A tyrosine on a strand of the target, a single-stranded DNA-binding protein from Sphingobacteriaceae, marked one end of the site for a nanobody binder. Beside it lay a glutamate and a pair of phenylalanines, leading into a loop that carried lysine, leucine and proline. All structures and outcomes described here came from computation, and none was measured at the bench.

Target sequence: MYSNTGLNKVILVGYITREPRLHTYKDNSQQLVFTITTNEIIRSNNGEIEHTENHHIKIDTNHSALKHITLKKGDMVYVQGKLQTTAHIDEQHIKRYKTEVVANAIEFFKSSLPESLVQDIPQ

Starting nanobody sequence: QVQLVESGGGLVQPGGRLRLSCAASGFNFLVATMQWYRQSPGTERELVAAIQVIFGKIDYGDSVKGRFTISRDNAKTTVYLEMNSLKPEDTATYYCSAENSRGQYWGRGTQVTVSS

Backbone model:
Amino acid sequence: MYSNTGLNKVILVGYITREPRLHTYKDNSQQLVFTITTNEIIRSNNGEIEHTENHHIKIDTNHSALKHITLKKGDMVYVQGKLQTTAHIDEQHIKRYKTEVVANAIEFFKSSLPESLVQDIPQ
Amino acid sequence: QVQLVESGGGLVQPGGRLRLSCAASGFNFLVATMQWYRQSPGTERELVAAIQVIFGKIDYGDSVKGRFTISRDNAKTTVYLEMNSLKPEDTATYYCSAENSRGQYWGRGTQVTVSS
Repeated sequence: MYSNTGLNKVILVGYITREPRLHTYKDNSQQLVFTITTNEIIRSNNGEIEHTENHHIKIDTNHSALKHITLKKGDMVYVQGKLQTTAHIDEQHIKRYKTEVVANAIEFFKSSLPESLVQDIPQ
Repeated sequence: QVQLVESGGGLVQPGGRLRLSCAASGFNFLVATMQWYRQSPGTERELVAAIQVIFGKIDYGDSVKGRFTISRDNAKTTVYLEMNSLKPEDTATYYCSAENSRGQYWGRGTQVTVSS
């Protein structure tokens, strides 16, 4: 019986900072590609600094995680997936690496705490 | 299907303590804001405590600050409400709620009665 011998899992929550776009491959398969930016405060001896990181996300357009959602720049989203690094040799014969997150789950993230103080009891 | 199952309610004397649990399933726990609400007969439902699961950001109703503590266990997809220094006015049905981008979901509630 064959099983995985490692774990490759990424969880990100951040804002989409570039307009999502379609990428079509040579075999006519399509992926949705977009960028999530995460922000964190790093505490150091010299105080607090902001750190931002851009994450390149791709997901097949027919993936069930895209069912019933439309992503746009400015959305705050939760993404679950895995890291994938690919390499190619450019026209100057230099090996280049690209690391992306291959998503398998995407959900809109609600960033605020509720402010409702009074509600009817649900049925 | 979303399920929220509260437990841990009961009868307790004033000054006592109880710990409520809410076991959650059927949704992505990490993207939710989990909440405790309470309601007494003849009153409106009020927010008791809330926790934004992934970042741990917490808020409390004014009447319970310093006495109640909300927490979560992500591995068990469970939220807790530790209630200390209970008063008769804390008597209510306590409801677990989960809120995400799709809406707000409710448990059936658990009764807490503070009486001598």

Residues are numbered sequentially along each chain, with no antibody scheme. At the start, the binder's CDR1 covered target Y78, CDR2 lay over F109 and L113, and CDR3 formed salt bridges with E107 and K110. Each new design was made from, and compared with, the best so far, called the working design.

The first swap was L30->N in CDR1, where the leucine rested against target Y78. In the model, it appeared to leave the binder better at binding the target. Asparagine kept the contact and added a hydrogen bond to Y78, probably suiting a ring that also carries a hydroxyl. N30 was carried forward.

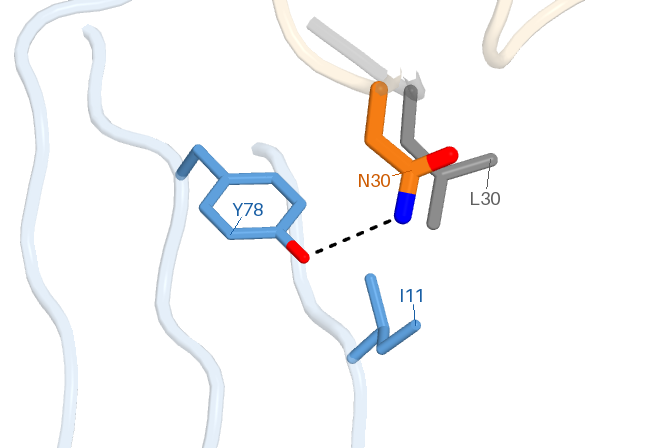
L30->N beside target I11 and Y78, with the old side chain gray, the new one orange and target residues blue. Here and below, any dashes link polar atoms that lie close in one sampled model; only those that persist from model to model count as bonds in the text.

Next came Q35->I + D59->G + E99->R. Q35 in CDR1 lay against target P114, D59 in CDR2 grazed L113 and V118, and E99 in CDR3 paired with K110. Against the working design, predicted binding was stronger. I35 still met P114, G59 and R99 made only faint contacts, and binder T33 gained hydrogen bonds to S111 and the S112 backbone. These may have offset the loss of the E99 and R102 salt bridges, though no single swap could be credited. All three were kept.

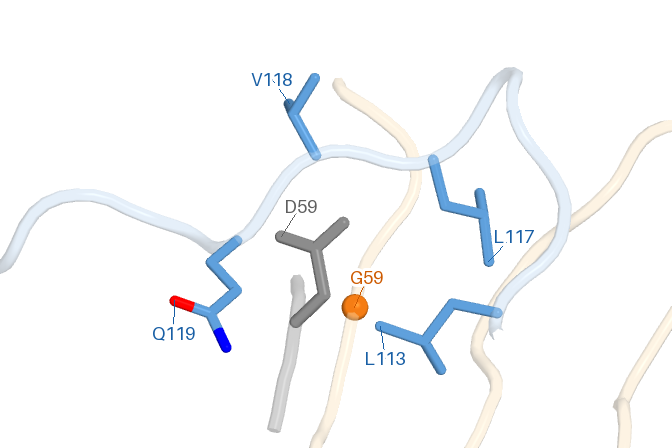
D59->G near target L113, L117, V118 and Q119.

V31->E + T33->Q + Q52->V altered the CDR1 valine touching target Y78 and F109, the threonine bonded to S111 and S112, and the CDR2 glutamine bonded to the S111 backbone. With these swaps, binding was expected to fall sharply. The model could not place the binder reliably. A charge among aromatic rings and disrupted hydrogen bonds to the loop were both plausible causes.

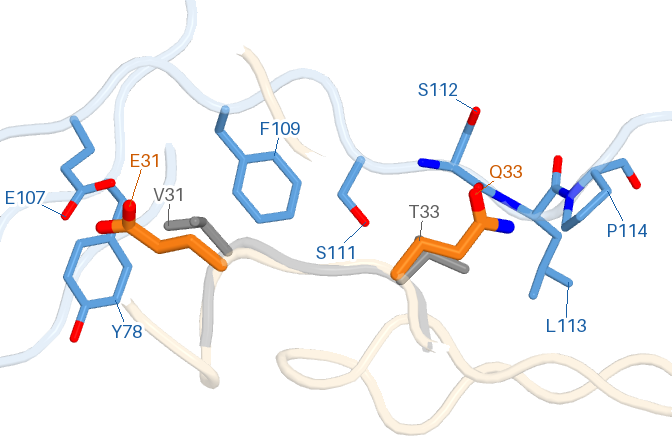
V31->E + T33->Q laid onto the earlier design's pose, near target Y78, F109 and S111 to P114.

T33->L + I54->Y replaced the same threonine and a CDR2 isoleucine lying against target Y78 and F109. The modelled binder came out far worse at binding. L33 only skimmed the loop, Y54 met V13 and F109, and binder N28 lost a hydrogen bond to E107. Leucine could not reproduce threonine's hydroxyl bonds, and the larger tyrosine may have disturbed the neighboring CDR1.

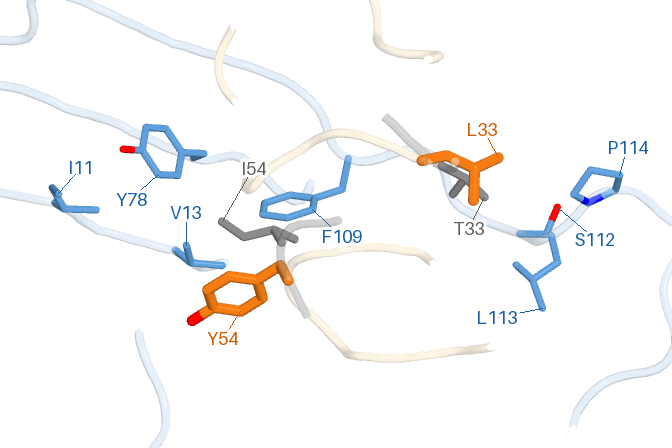
T33->L + I54->Y among target V13, Y78, F109 and S112 to P114.

In N30->G + G59->N + R99->L, the asparagine was the one bonded to target Y78, while G59 brushed L113 and L117, and R99 brushed S111 and P114. Predicted binding was much weaker than the working design's. The binder shifted, G30 merely grazed F109, N59 grazed L113, L99 found no lasting partner, and T33 lost its hydrogen bonds. Removing the side chain that held Y78 was a likely contributor.

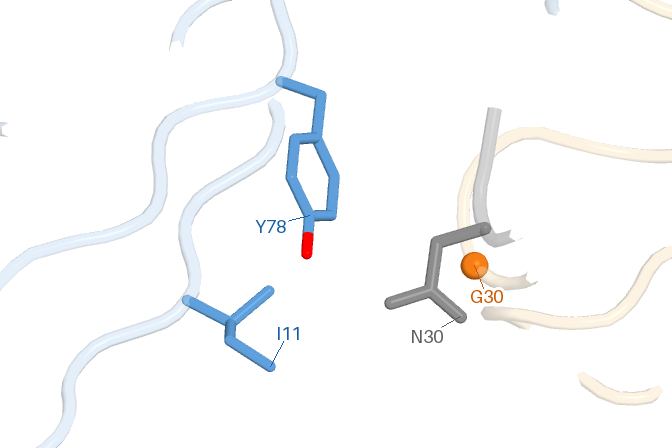
N30->G beside target I11 and Y78.

A50->Y + R99->E enlarged a CDR2 alanine that touched target P114 and returned the loosely engaged arginine to glutamate. Binding was expected to increase over the working design. In a shifted pose, Y50 covered both L113 and P114, and E99 regained its salt bridge to K110. Binder T33 traded its hydrogen bonds for contact with P114, Q52 reached L113, and framework L47 reached S116. A broad ring on a nonpolar patch and a restored charge pair could both have helped, and this became the working design.

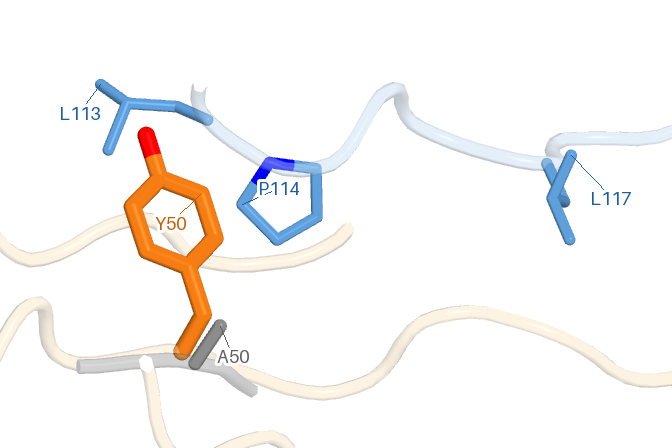
A50->Y near target L113, P114 and L117.

N30->F + I54->A + R102->N changed the partner of target Y78, the isoleucine on F109, and a CDR3 arginine that now had no stable contact. The calculation suggested a far poorer binder and gave no dependable pose. The first two swaps were the likelier causes, since phenylalanine could not keep the hydrogen bond and alanine offered F109 little surface.

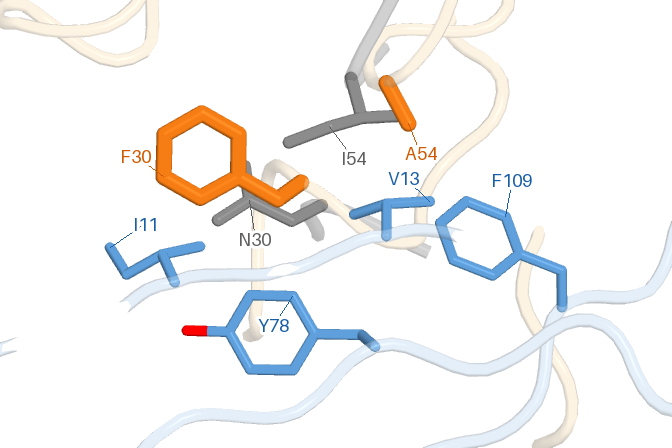
I54->A + N30->F near target I11, V13, Y78 and F109.

N28->I + I58->T involved a CDR1 asparagine that touched target Y78 and hydrogen-bonded to E107, and a CDR2 residue with no regular target contact. Compared with the working design, modelled binding was far weaker. No trustworthy placement emerged. Isoleucine could not donate the bond to E107, but the pair left the responsibility unassigned.

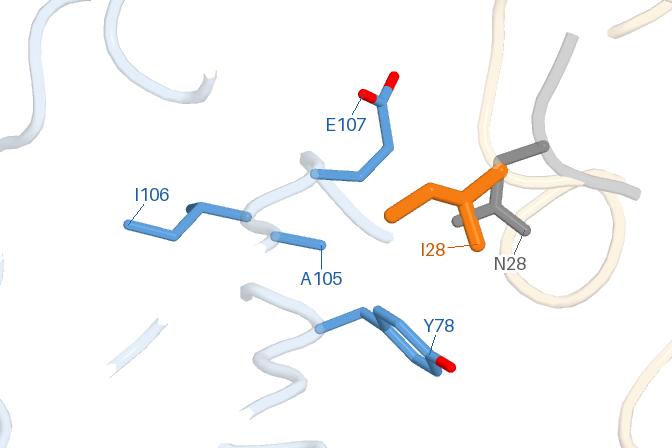
N28->I near target Y78 and A105 to E107.

Y50->A + G59->D + N100->D removed the ring over target L113 and P114, and put acids at the disengaged position 59 and at a CDR3 position that skimmed K110. Binding was predicted to decrease. A50 reached only P114, binder Q52 lost L113, and neither aspartate made more than a glancing contact. Reduced cover of L113 seemed the simplest explanation.

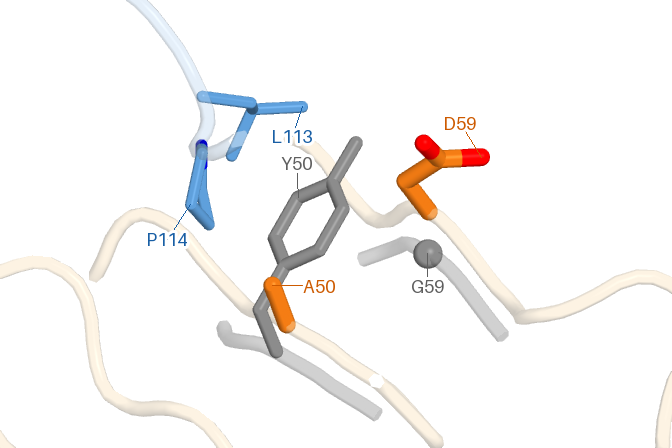
Y50->A + G59->D near target L113 and P114.

N28->S + I54->T put small hydroxyl side chains in place of the asparagine on target Y78 and E107 and the isoleucine on F109. In the model, the binder became much worse at binding. S28 still bonded to E107 and T54 touched Y78 and F109, but both S28 and N30 were out of contact with Y78. New framework contacts with V118 evidently did not compensate for the looser hold on the tyrosine.

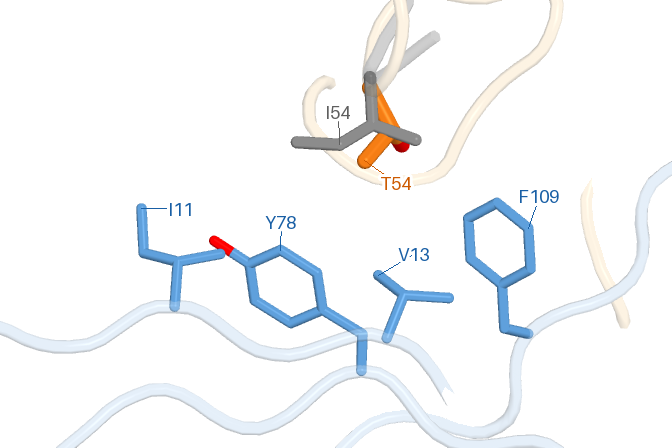
I54->T among target I11, V13, Y78 and F109.

E99->G + S101->G stripped CDR3 of the glutamate paired with target K110 and the serine that touched F108 and bonded to its backbone. Against the working design, the prediction was for much weaker binding. G99 had no consistent contact, G101 only brushed F108 to K110, and N30 lost its bond to Y78. Besides deleting polar groups, the glycines probably made CDR3 more flexible.

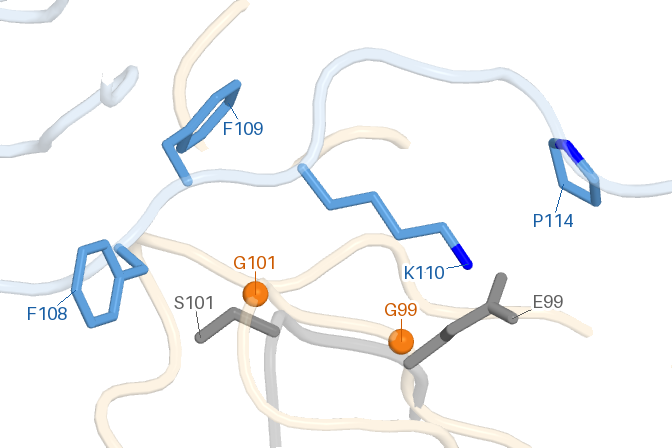
S101->G + E99->G near target F108, F109, K110 and P114.

N28->I was then tried alone, again replacing the asparagine on target Y78 and E107. Binding was expected to drop steeply. The binder's position was once more uncertain, so I58->T had not been needed for the earlier decline. The missing hydrogen bond to E107 was a possible cause.

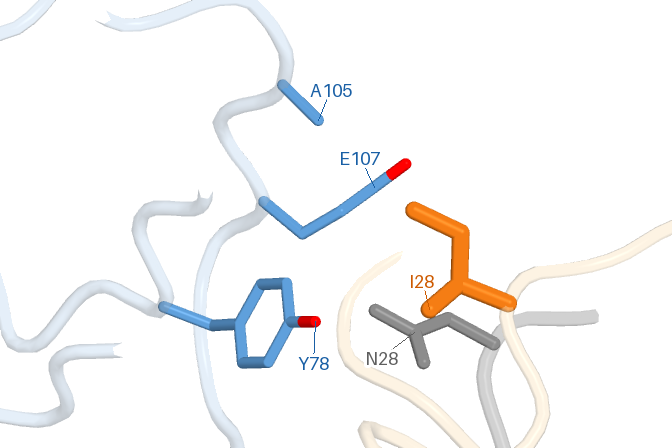
N28->I near target Y78, A105 and E107.

N28->I + I35->Q + G59->D combined that swap with returns to the starting residues at 35, which touched target P114, and at 59, which made no steady contact. The modelled binder appeared no better or worse at binding. I28 lay against Y78, Q35 met P114, and D59 stayed clear. The bond to E107 was therefore dispensable in this setting, and the contacts did not explain why I28 was tolerated here. The working design was retained.

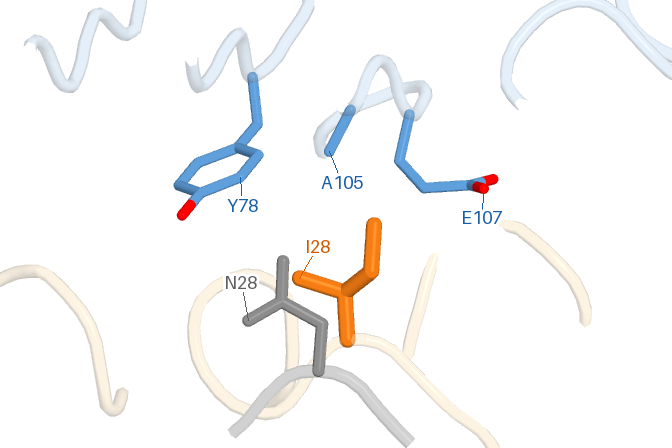
N28->I with target Y78, A105 and E107.

T33->A + Q52->H changed the threonine against target P114 and the glutamine that touched L113 and bonded to the S111 backbone. Predicted binding was far weaker than in the working design. The model settled on no convincing arrangement. Alanine offered less surface, and the shorter, stiffer histidine may have been unable to reach the backbone as glutamine did.

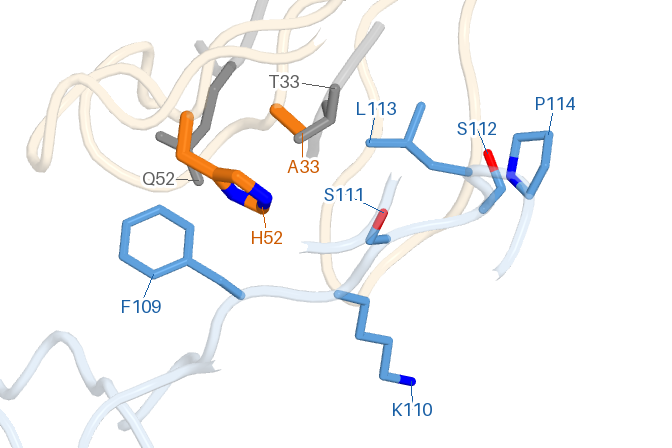
Q52->H + T33->A along target F109 to P114.

I35->Q by itself tested the isoleucine on target P114. Binding was expected to stay about level. Glutamine kept the proline contact, although binder L47 lost S116. The position seemed to accept either side chain, which suggested that Q35->I had contributed little to the earlier gain. I35 stayed.

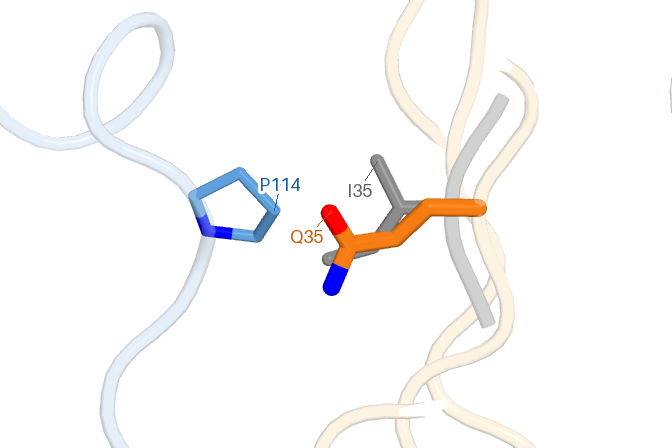
I35->Q beside target P114.

Y50->K + I54->R introduced positive charges where CDR2 met target L113, P114 and F109. In the model, this left the binder far worse at binding, with no well-defined pose. Long, charged side chains were probably poor substitutes on these nonpolar surfaces.

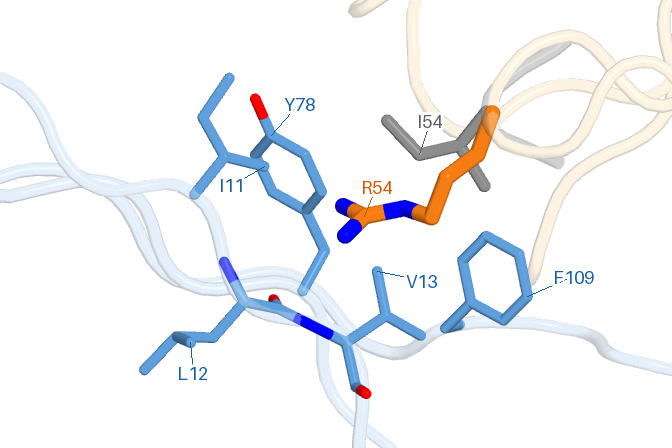
I54->R laid onto the earlier design's pose, near target I11 to V13, Y78 and F109.

N30->L + Y50->A + G59->D restored starting residues at the hydrogen bond to target Y78, the cover over L113 and P114, and the idle position 59. Relative to the working design, computed binding was much weaker. L30 touched Y78 without bonding, A50 reached only P114, and D59 grazed L113. Binder T33 also lost P114 and Q52 lost L113, suggesting that both ends of the interface had loosened.

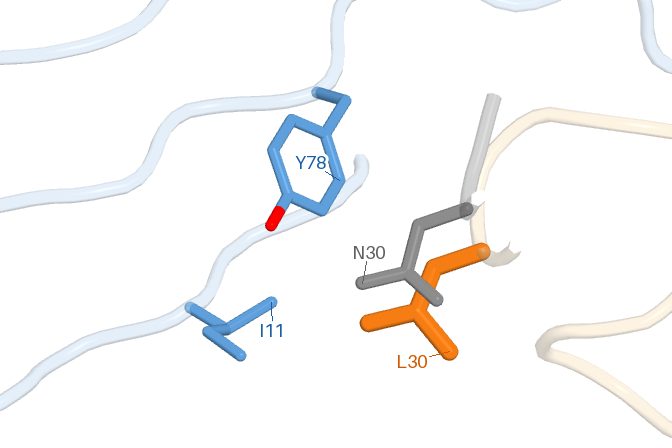
N30->L beside target I11 and Y78.

N30->I + Y50->A again replaced the residues on target Y78 and on L113 and P114, this time leaving G59. Binding was expected to fall a long way. The binder moved, and although I30 touched Y78 and A50 touched P114, both T33 and I35 came away from the proline. The tyrosine at 50 may have helped to seat its neighbors on the loop.

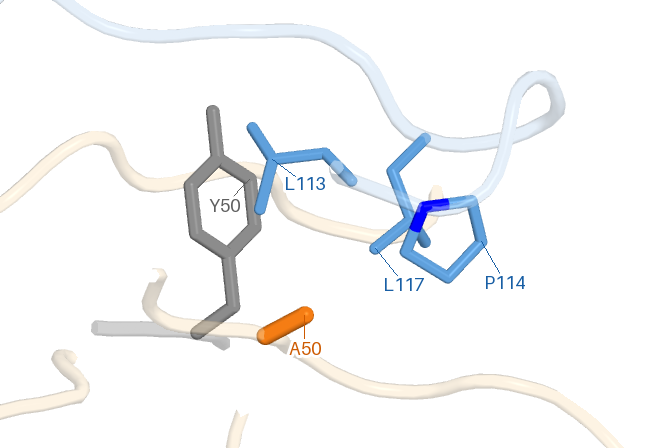
Y50->A near target L113, P114 and L117.

N30->L + E99->D changed the asparagine bonded to target Y78 and shortened the acid paired with K110. In the model, the binder appeared about as good at binding as before. L30 lay against Y78, D99 preserved the salt bridge, and I54 gained contact with Y78. With Y50 present and aspartate at 99, the hydrogen bond from position 30 was apparently not essential. The working design was unchanged.

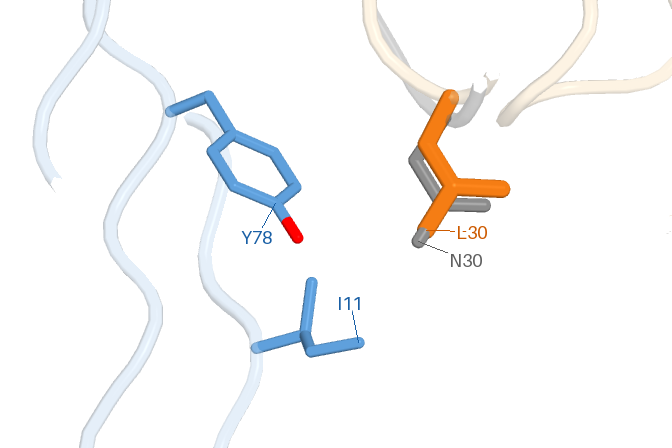
N30->L with target I11 and Y78.

The best design overall was thus the one reached with A50->Y + R99->E. It differed from the start by L30->N + Q35->I + A50->Y + D59->G, had a confidently modelled interface, and was predicted to bind far better.

Final nanobody sequence: QVQLVESGGGLVQPGGRLRLSCAASGFNFNVATMIWYRQSPGTERELVAYIQVIFGKIGYGDSVKGRFTISRDNAKTTVYLEMNSLKPEDTATYYCSAENSRGQYWGRGTQVTVSS

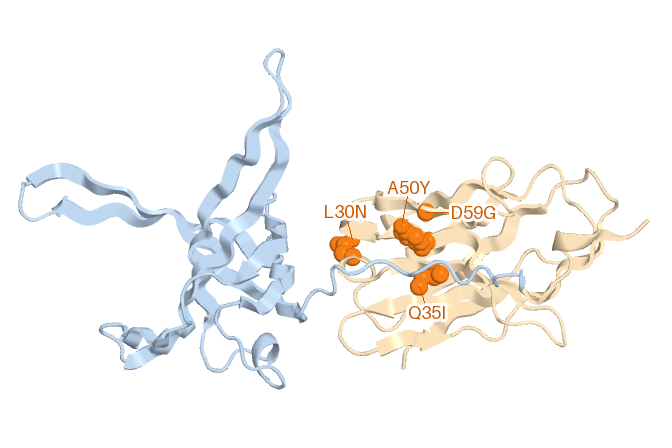
The final complex, with the target pale blue, the binder pale orange and side chains that differ from the start as orange spheres.

The predictions favored a binder that held both the strand surface around target Y78 and the loop through P114. At Y78, they preferred asparagine at binder position 30, the only swap to bring a gain on its own, although leucine was tolerated alongside D99. Asparagine at 28, bonding to target E107, was the safer choice, since isoleucine was accepted in only one combination. Target F109 and V13 were met by nonpolar side chains, with V31, I54 and F55 on the former and F55 on the latter.

Along the loop, the predictions favored tyrosine at 50 over target L113 and P114, supported by T33 and by Q52 with its bond to the S111 backbone. In CDR3, they favored an acid at 99 for target K110, either glutamate or aspartate, and serine at 101 for the F108 backbone. Position 35 accepted isoleucine or glutamine, and 59 contributed little direct contact. The changes to avoid, judged mostly from combined swaps, were charges on the nonpolar patches, a return to alanine at 50, replacement of T33, Q52 or I54, and glycines in place of the side chains at 30, 99 and 101.